The binding site on this RimJ/RimL family protein N-acetyltransferase from Gemmatimonadota mixes oily and charged surfaces. A helix rich in nonpolar side chains lies beside loops and strands bearing aromatic, acidic and basic groups, so a binder must cover hydrophobic patches without stranding charges. The starting design is a 69-residue minibinder.

Target sequence: MMLRTERLLLREFQRDDWELMHAYQNDARYLRYYDRERMDPGESQTLVAAFLSWRADRPRIKTQLAIELAATGEMIGNVGVRRDDPAGSDAEIGYELNPDHWGQGFATEAALAMRDWGFGEQGLTRLHAHCIADNAASSNVLEKLGMRREGLLRNHVFQKGRFWDVMLYGLLREEWAEMMAYSRDS

Starting binder: MTLNELLEDFSEEEFVRAFNEAVEILRERNGRVNPKGRSYFSPRGFSSLRELDDVYLLAKALLKERRAA

Here is the predicted structure of the unmutated complex.
Amino acid sequence: MMLRTERLLLREFQRDDWELMHAYQNDARYLRYYDRERMDPGESQTLVAAFLSWRADRPRIKTQLAIELAATGEMIGNVGVRRDDPAGSDAEIGYELNPDHWGQGFATEAALAMRDWGFGEQGLTRLHAHCIADNAASSNVLEKLGMRREGLLRNHVFQKGRFWDVMLYGLLREEWAEMMAYSRDS
Amino acid sequence: MTLNELLEDFSEEEFVRAFNEAVEILRERNGRVNPKGRSYFSPRGFSSLRELDDVYLLAKALLKERRAA
């Protein structure tokens, strides 16, 4: 599957993408809010192996796409919409971006396309997400998707020598539909 | 052996079958929740990645055993 935005191509993962993904997953800026200081190349390969397996599932309930700059073909991150229950219609949305490409609205652009695909093409009734509360960049993207804060889990994770709060977000299909109707009319 | 090298020798379809077989073997042997059914991408990190690594390693071993044909 493939989605195109103003500046991005969202495409299926390929076997060689683990090398490109590992390069940014092993960046200290990327790892700031993760439970590790380095990413093993084998771990990046394991993630791509899972994405290939998900793509082959029938029915498919988990979708993770590579983010490419349309102008250059450079892979700069990944974005996904994933259900846990094949009978359900609630899915998690998540995204990651190469730190060299932060601050240009690419994460928001990719996540908006995935949100619209999830509610439109997949018929989802709800999207949810969570992030480390202190990760303002991540929470700003989720809020730009129109997601609402649903809770704060205090001291929910312990990593890198301290406790961190986790912020929970949700978005309902009817809220999305209202946004799409208003945007189309204005 | 890297994923690229593995998929030079085996089709993606063969790999996906072996991956799914590994999931079922480990679920039956270890009583674990199916790793494919859980979120592996979390803002909190990759804390569940070890279970997925076990699946991947077993899938590679299954493919190597079948290569003897």
């Amino acid at each position: 599957m493939m989605l195109r935005t103003e500046r991005l191509l969202l495409r299926e993962f390929q076997r060689d993408d683990w090398e490109l993904m590992h390069a940014y997953q092993n960046d200290a800026r990327y790892l700031r809010y993760y439970d590790r200081e380095r990413m093993d190349p084998g771990e990046s390969q394991t993630l791509v192996a899972a994405f290939l397996s998900w793509r082959a599932d029938r029915p498919r309930i988990k979708t993770q796409l590579a983010i490419e700059l349309a102008a250059t073909g450079e892979m700069i991150g990944n974005v996904g919409v994933r259900r846990d229950d094949p009978a359900g219609s609630d899915a998690e949305i998540g995204y990651e971006l190469n730190p060299d490409h932060w601050g240009q609205g690419f994460a928001t652009e990719a996540a908006l396309a995935m949100r619209d695909w999830g509610f439109g093409e997949q018929g989802l009734t709800r999207l949810h997400a969570h992030c480390i509360a202190d990760n303002a960049a991540s929470s700003n993207v989720l809020e730009k998707l129109g997601m609402r804060r649903e809770g704060l889990l205090r001291n929910h994770v312990f990593q890198k020598g301290r406790f961190w709060d986790v912020m929970l977000y949700g978005l309902l299909r009817e809220e999305w539909a209202e946004m799409m109707a208003y945007s189309r009319d204005s | 052996m890297t994923l690229n090298e593995l998929l030079e020798d085996f089709s993606e379809e063969e790999f996906v079958r072996a991956f799914n077989e590994a999931v079922e073997i480990l679920r039956e042997r270890n009583g674990r929740v199916n790793p494919k059914g859980r979120s592996y991408f979390s803002p909190r990190g990759f804390s569940s990645l070890r279970e997925l690594d076990d699946v991947y390693l077993l899938a590679k071993a299954l493919l190597k055993e079948r290569r003897a044909a």

All structures and binding changes here are computational predictions, not laboratory measurements. Each candidate carries several binder mutations and is compared with the best design so far.

## Candidate 1

With methionine in place of Arg38, phenylalanine in place of Tyr40, glycine in place of Arg44 and histidine in place of Asp53, the candidate ranks higher and becomes the best design so far. Binder His53 keeps the hydrogen bond to target Thr46 without placing an acid beside target Glu43, which plausibly relieves repulsion. Binder Phe40 packs against target Leu47 instead of Trp54. Gly44 gives up the hydrogen bond to target His156, and Met38 has no steady partner.

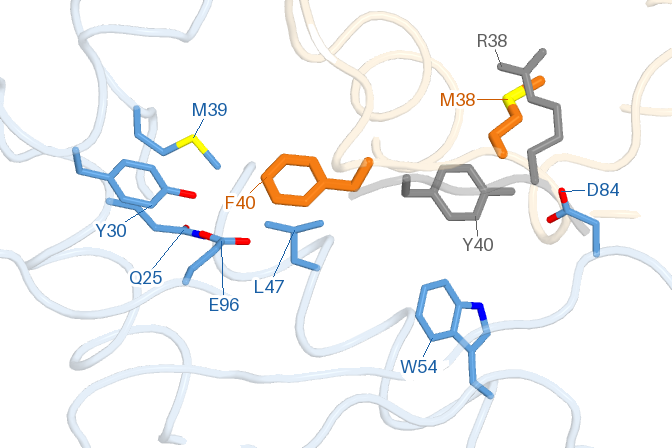
Positions 38 and 40 change to methionine and phenylalanine near target Leu47, Trp54 and Asp84, with old side chains gray, new ones orange and target residues blue. These views use one predicted model apiece and draw its polar contacts as dashes; the text follows the consensus of the predictions, so the two can differ.

## Candidate 2

Valine in place of Leu3, alanine in place of Leu7, glutamate in place of Leu49 and asparagine in place of His53 rank far lower, yielding no reliable pose. Binder Leu3 and Leu7 covered target Val48 and Arg15, respectively, and smaller residues probably cover less. Binder Glu49 would bring an acid close to target Glu43.

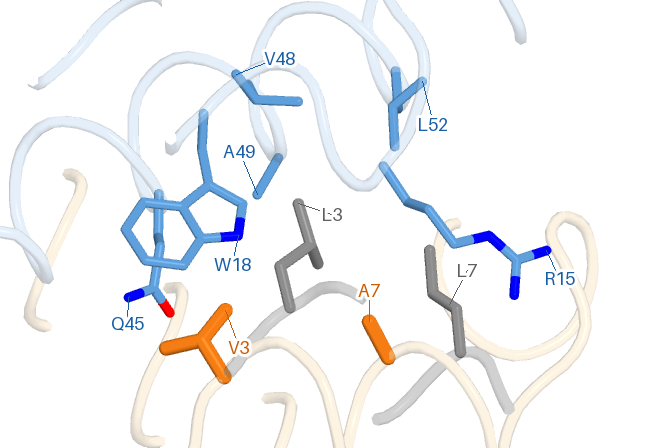
Binder Val3 and Ala7, overlaid on the earlier pose near target Arg15 and Val48.

## Candidate 3

This candidate has glutamine in place of Met1, aspartate in place of Leu7, lysine in place of Phe40 and histidine in place of Gly44, and ranks far lower. No dependable complex emerges. Charges replace the binder's hydrophobic contacts with target Arg15 and Leu47, a likely cost.

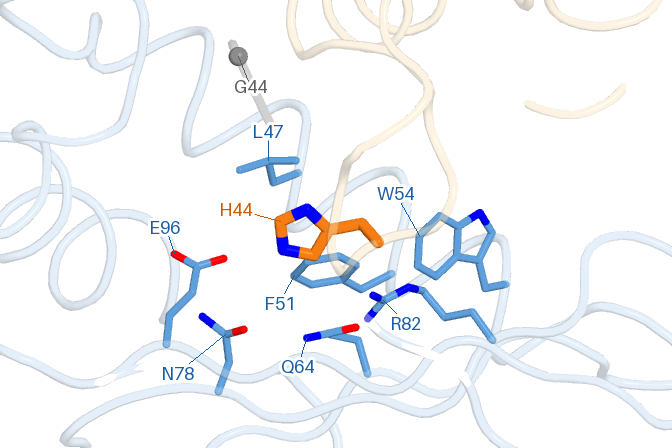
Binder His44, overlaid on the earlier pose, with target Phe51, Trp54 and Glu96.

## Candidate 4

Glutamine in place of Asn4, valine in place of Phe19 and proline in place of Phe46 leave the rank about level, and are not kept. The pose shifts. Binder Gln4 loses the hydrogen bond to target Trp18, Val19 still covers target Ala49 and Ala50, and Pro46 meets target Ile132 instead of Tyr34 and Arg36. New contacts may offset lost ones.

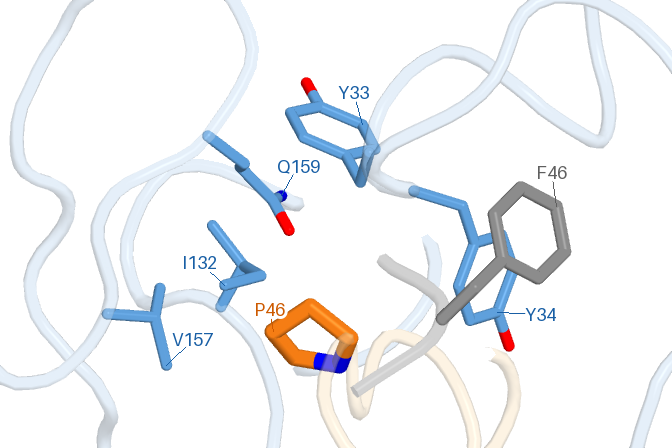
Binder Pro46 near target Tyr34 and Ile132, with the old binder overlaid on the new pose.

## Candidate 5

With tryptophan in place of Leu3, alanine in place of Leu7, aspartate in place of Glu12 and asparagine in place of Gly37, the design ranks far lower. In a shifted pose, binder Trp3 loses leucine's packing on target Val48 and Ala49 and its backbone hydrogen bond to Gln45, suggesting a poor fit. The shorter binder Asp12 pairs with target Arg15 instead of Arg55.

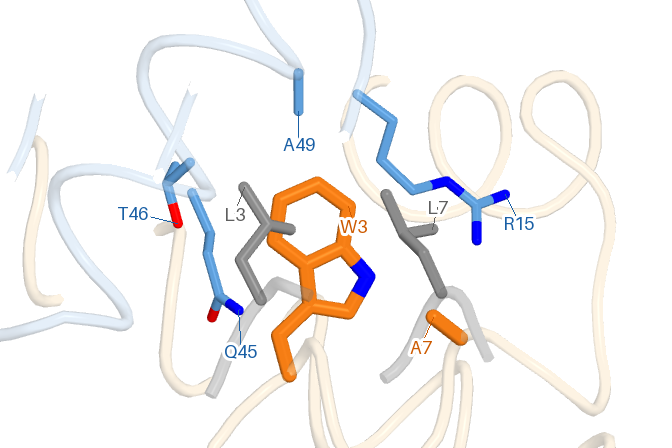
Binder Trp3 and Ala7 near target Arg15 and Gln45, with the old binder overlaid on the new pose.

## Candidate 6

Alanine in place of Lys36, phenylalanine in place of Pro43 and methionine in place of Leu49 rank lower. The binder moves, and its loop loses both the lysine's salt bridge to target Asp57 and the proline's packing on target His130 and Val166. Either loss could matter.

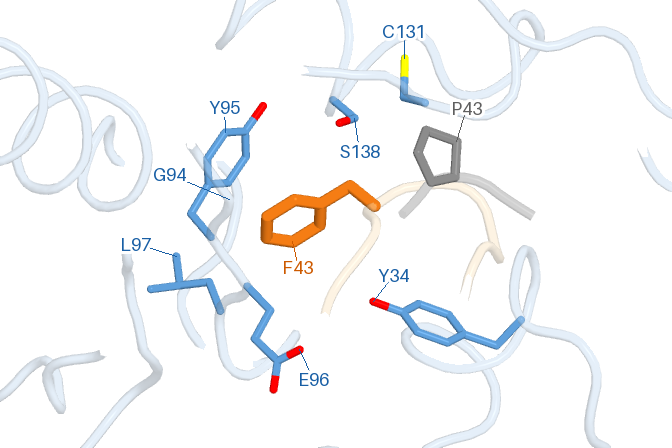
Binder Phe43 with target Tyr34, Glu96 and Cys131, the old binder overlaid on the new pose.

## Candidate 7

Combining phenylalanine in place of Leu7, glutamine in place of Gly44, tyrosine in place of Gly45 and glutamate in place of Phe46 ranks far higher, and all four carry forward. At the start of the binder's third helix, Tyr45 packs against target Tyr34, which glycine only grazed, and Glu46 forms a salt bridge with target Arg36. Together they plausibly satisfy both the ring and the charge here. Binder Phe7 reaches target Leu52, while Gln44 makes no lasting contact.

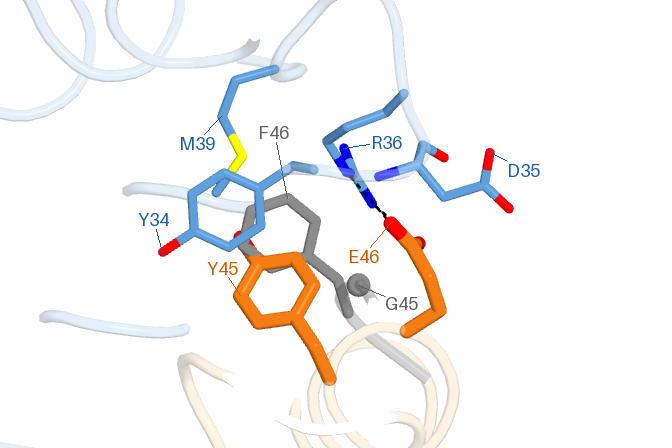
Binder Tyr45 and Glu46 beside target Tyr34 and Arg36.

## Candidate 8

Serine in place of Phe7, leucine in place of Phe41, arginine in place of Ser42 and aspartate in place of Glu46 rank far lower. Binder Ser7 loses target Leu52, and positions 41 and 42 both leave target His130. Binder Asp46 still pairs with target Arg36 but sits close to target Asp35, where repulsion is likely.

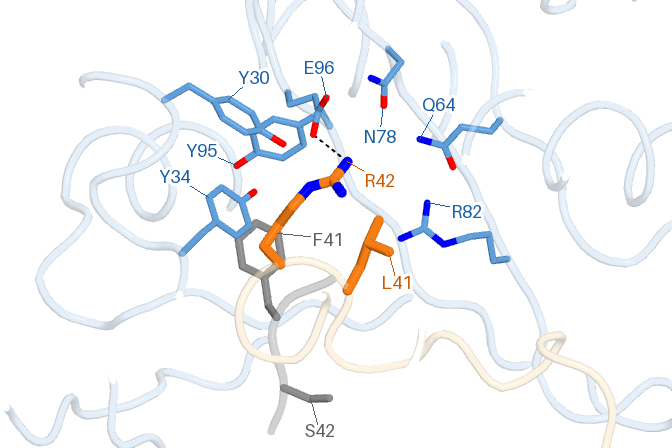
Binder Leu41 and Arg42 with target Tyr34 and Glu96, the old binder overlaid on the new pose.

## Candidate 9

With leucine in place of Phe7, serine in place of Phe41, phenylalanine in place of Leu49 and arginine in place of His53, the candidate ranks far lower. Binder Ser41 trades its hold on target His130 for a hydrogen bond to Glu92. Binder Phe49 misses target Met39, and Arg53 loses the hydrogen bond to target Thr46, probably loosening the third helix.

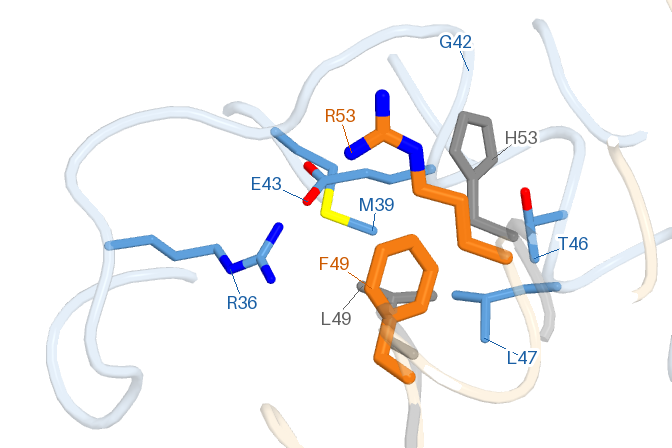
Binder Phe49 and Arg53 near target Met39, Glu43 and Thr46.

## Candidate 10

Leucine in place of Met1, phenylalanine in place of Leu3, glutamate in place of Phe41 and isoleucine in place of Leu52 rank lower. Binder Phe3 keeps leucine's packing partners but not its backbone hydrogen bond to target Gln45. Likewise, binder Glu41 touches target His130 without the former backbone bond. These losses may outweigh the added contact between binder Ile52 and target Thr46.

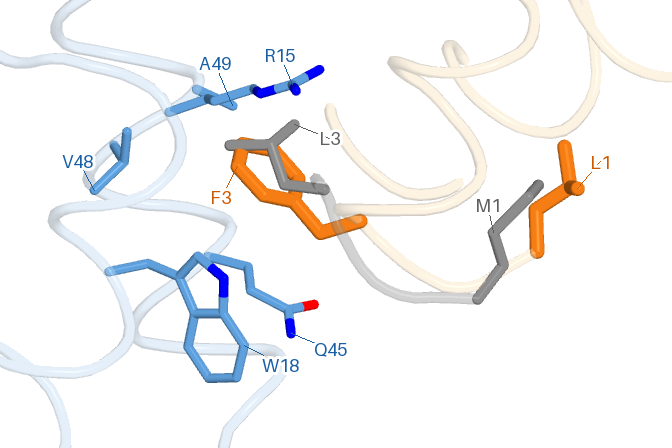
Binder Leu1 and Phe3 near target Trp18, Gln45 and Val48.

## Candidate 11

Threonine in place of Asn4, leucine in place of Phe7 and isoleucine in place of Phe41 rank higher, giving a new best design so far. Binder Thr4 preserves the hydrogen bonds to target Asp16 and Trp18, and Leu7 regains its backbone bond to target Arg15. Binder Ile41 loses its backbone bond to target His130 but packs against both His130 and Cys131, while neighboring Ser42 now engages target Val157 and Gln159. Better seating of this loop may contribute, though no mutation is tested alone.

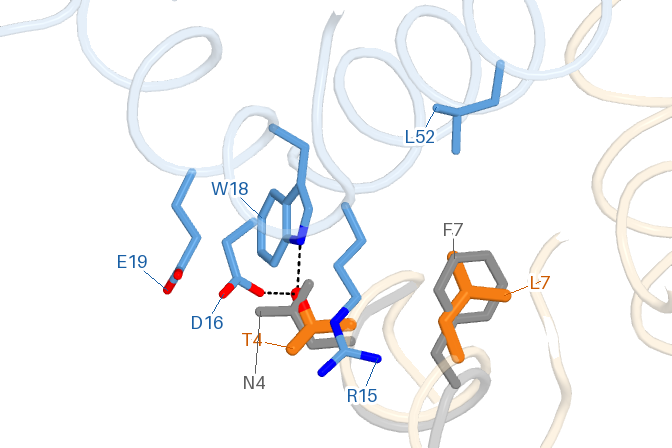
Binder Thr4 and Leu7 beside target Arg15, Asp16 and Trp18.

## Candidate 12

The design with phenylalanine in place of Leu3, phenylalanine in place of Pro43 and tryptophan in place of Tyr45 ranks far lower. Each larger ring touches more of the target, so contacts explain this poorly. Strain in the binder loop is possible, since its Met38 leaves target Leu47 and its Phe40 loses a backbone bond to target Tyr34.

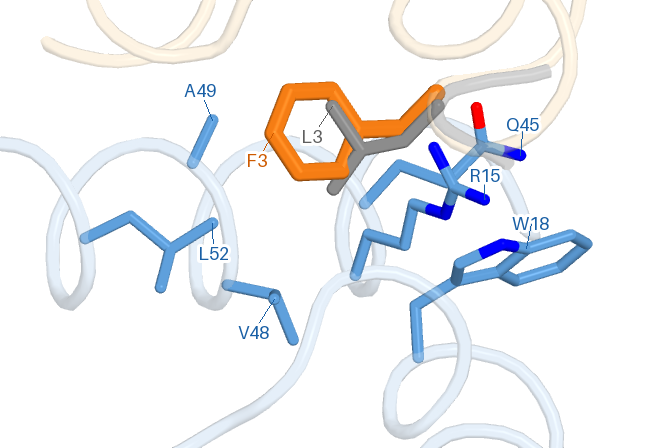
Binder Phe3 among target Arg15, Val48, Ala49 and Leu52.

## Candidate 13

Isoleucine in place of Leu3, isoleucine in place of Leu49 and aspartate in place of Leu52 rank far lower. Binder Ile3 retains leucine's contacts, but Ile49 no longer reaches target Met39 or Leu47, and charged Asp52 scarcely meets target Ala50. Weaker hydrophobic packing by the third helix is a likely cause.

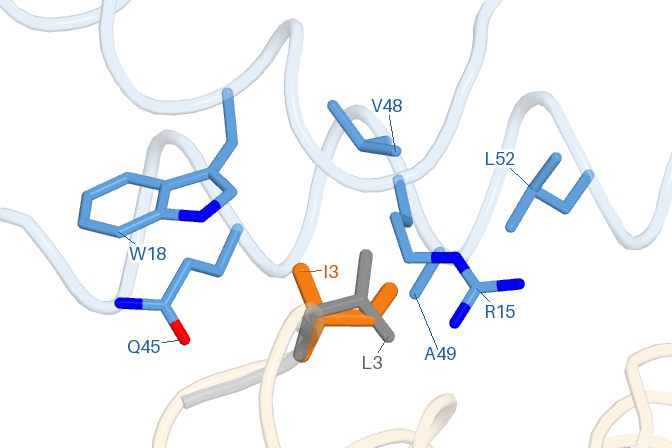
Binder Ile3 near target Trp18, Gln45 and Val48.

## Candidate 14

With phenylalanine in place of Met1, lysine in place of Glu12, glutamine in place of Asn34 and glutamate in place of Phe40, the candidate ranks far lower. Its placement is uncertain. Binder Lys12 would turn the salt bridge with target Arg55 into repulsion, and Glu40 would put a charge where a ring covered target Leu47 and Phe51.

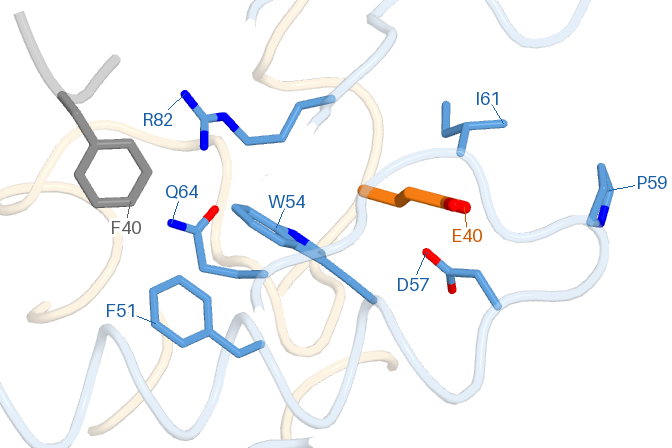
Binder Glu40, overlaid on the earlier pose near target Phe51, Trp54 and Arg82.

## Candidate 15

Glutamate in place of Thr4, methionine in place of Ser42 and tyrosine in place of Leu49 rank far lower. The pose changes, with binder Glu4 lying near target Asp16 and Glu19, probably trading hydrogen bonds for repulsion. Binder Met42 loses target Val157 and Gln159. Binder Tyr49 hydrogen-bonds to the backbone of target Glu43 but leaves Met39.

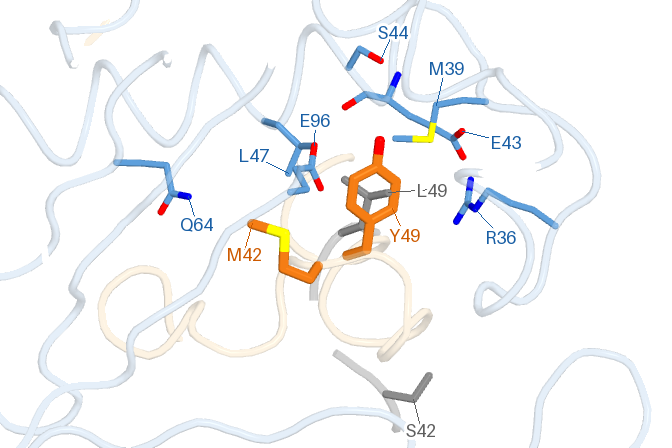
Binder Met42 and Tyr49 with target Met39, Glu43, Leu47 and Glu96.

## Candidate 16

A candidate bearing glycine in place of Lys36, arginine in place of Ile41, phenylalanine in place of Pro43 and methionine in place of Leu49 ranks far lower. Binder Gly36 forfeits lysine's links to target Ser53, Trp54 and Asp57. Binder Arg41, Phe43 and Met49 lose target Cys131, Val157 and Met39, respectively, suggesting that much of the loop comes unseated.

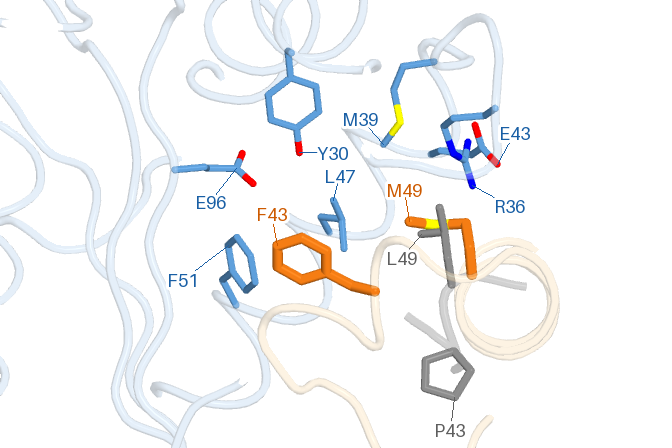
Binder Phe43 and Met49 with target Met39, Leu47 and Phe51.

## Candidate 17

Glutamine in place of Glu8, asparagine in place of Phe15, aspartate in place of Asn20 and methionine in place of Leu52 rank far lower. No convincing pose is found. Binder Phe15 and Leu52 covered target Ala49 and Ala50, and Asn20 hydrogen-bonded to target Ser53. Polar Asn15 may weaken both this interface and the binder's core.

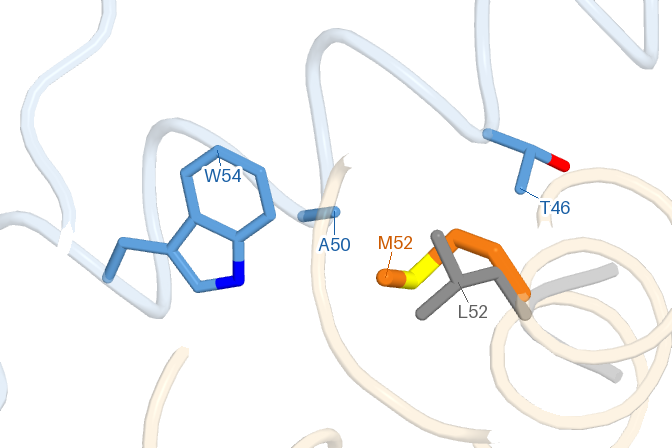
Binder Met52, overlaid on the earlier pose near target Thr46, Ala50 and Trp54.

## What the predictions favor

Candidate 11, built on candidates 1 and 7, is the best overall. It ranks far higher than the starting design, and its predicted interface is confident.

Final binder: MTLTELLEDFSEEEFVRAFNEAVEILRERNGRVNPKGMSFISPQYESSLRELHDVYLLAKALLKERRAA

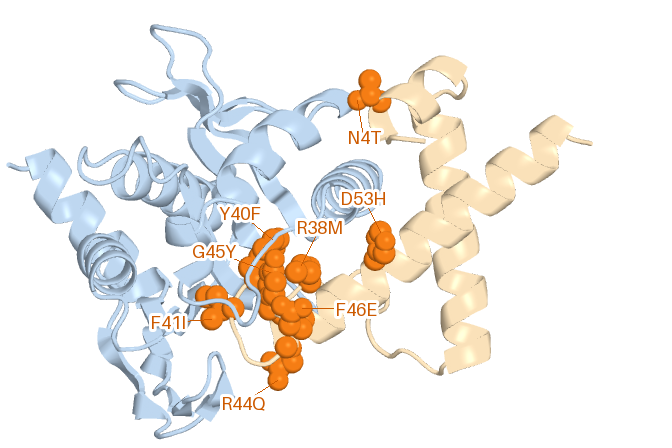
The final complex, with the target pale blue, the binder pale orange and side chains that differ from the start as orange spheres.

Because mutations come in groups, preferences at single positions are inferences. The predictions favor hydrophobic cover of the target helix from Gly42 to Ala56, supplied by binder Leu3, Phe15, Val16, Phe19, Leu49, Leu52 and Tyr56. Every candidate replacing leucine at binder position 3, 49 or 52 ranks lower. Binder position 7 accepts leucine or phenylalanine against target Arg15.

In the binder loop, the favored arrangement has Met38 and Phe40 on target Leu47, Ile41 on target His130 and Cys131, and compact Ser42 and Pro43 by target Val157. Just beyond it, binder Tyr45 suits target Tyr34.

The favored salt bridges join binder Glu12, Lys36 and Glu46 to target Arg55, Asp57 and Arg36, respectively. Binder positions 4 and 53 do best with uncharged hydrogen-bonding side chains, such as threonine and histidine. The predictions disfavor acids facing target Asp16, Asp35 or Glu43, charges at binder position 40, and bulky replacements at binder positions 3, 42 and 43, even when they add contacts.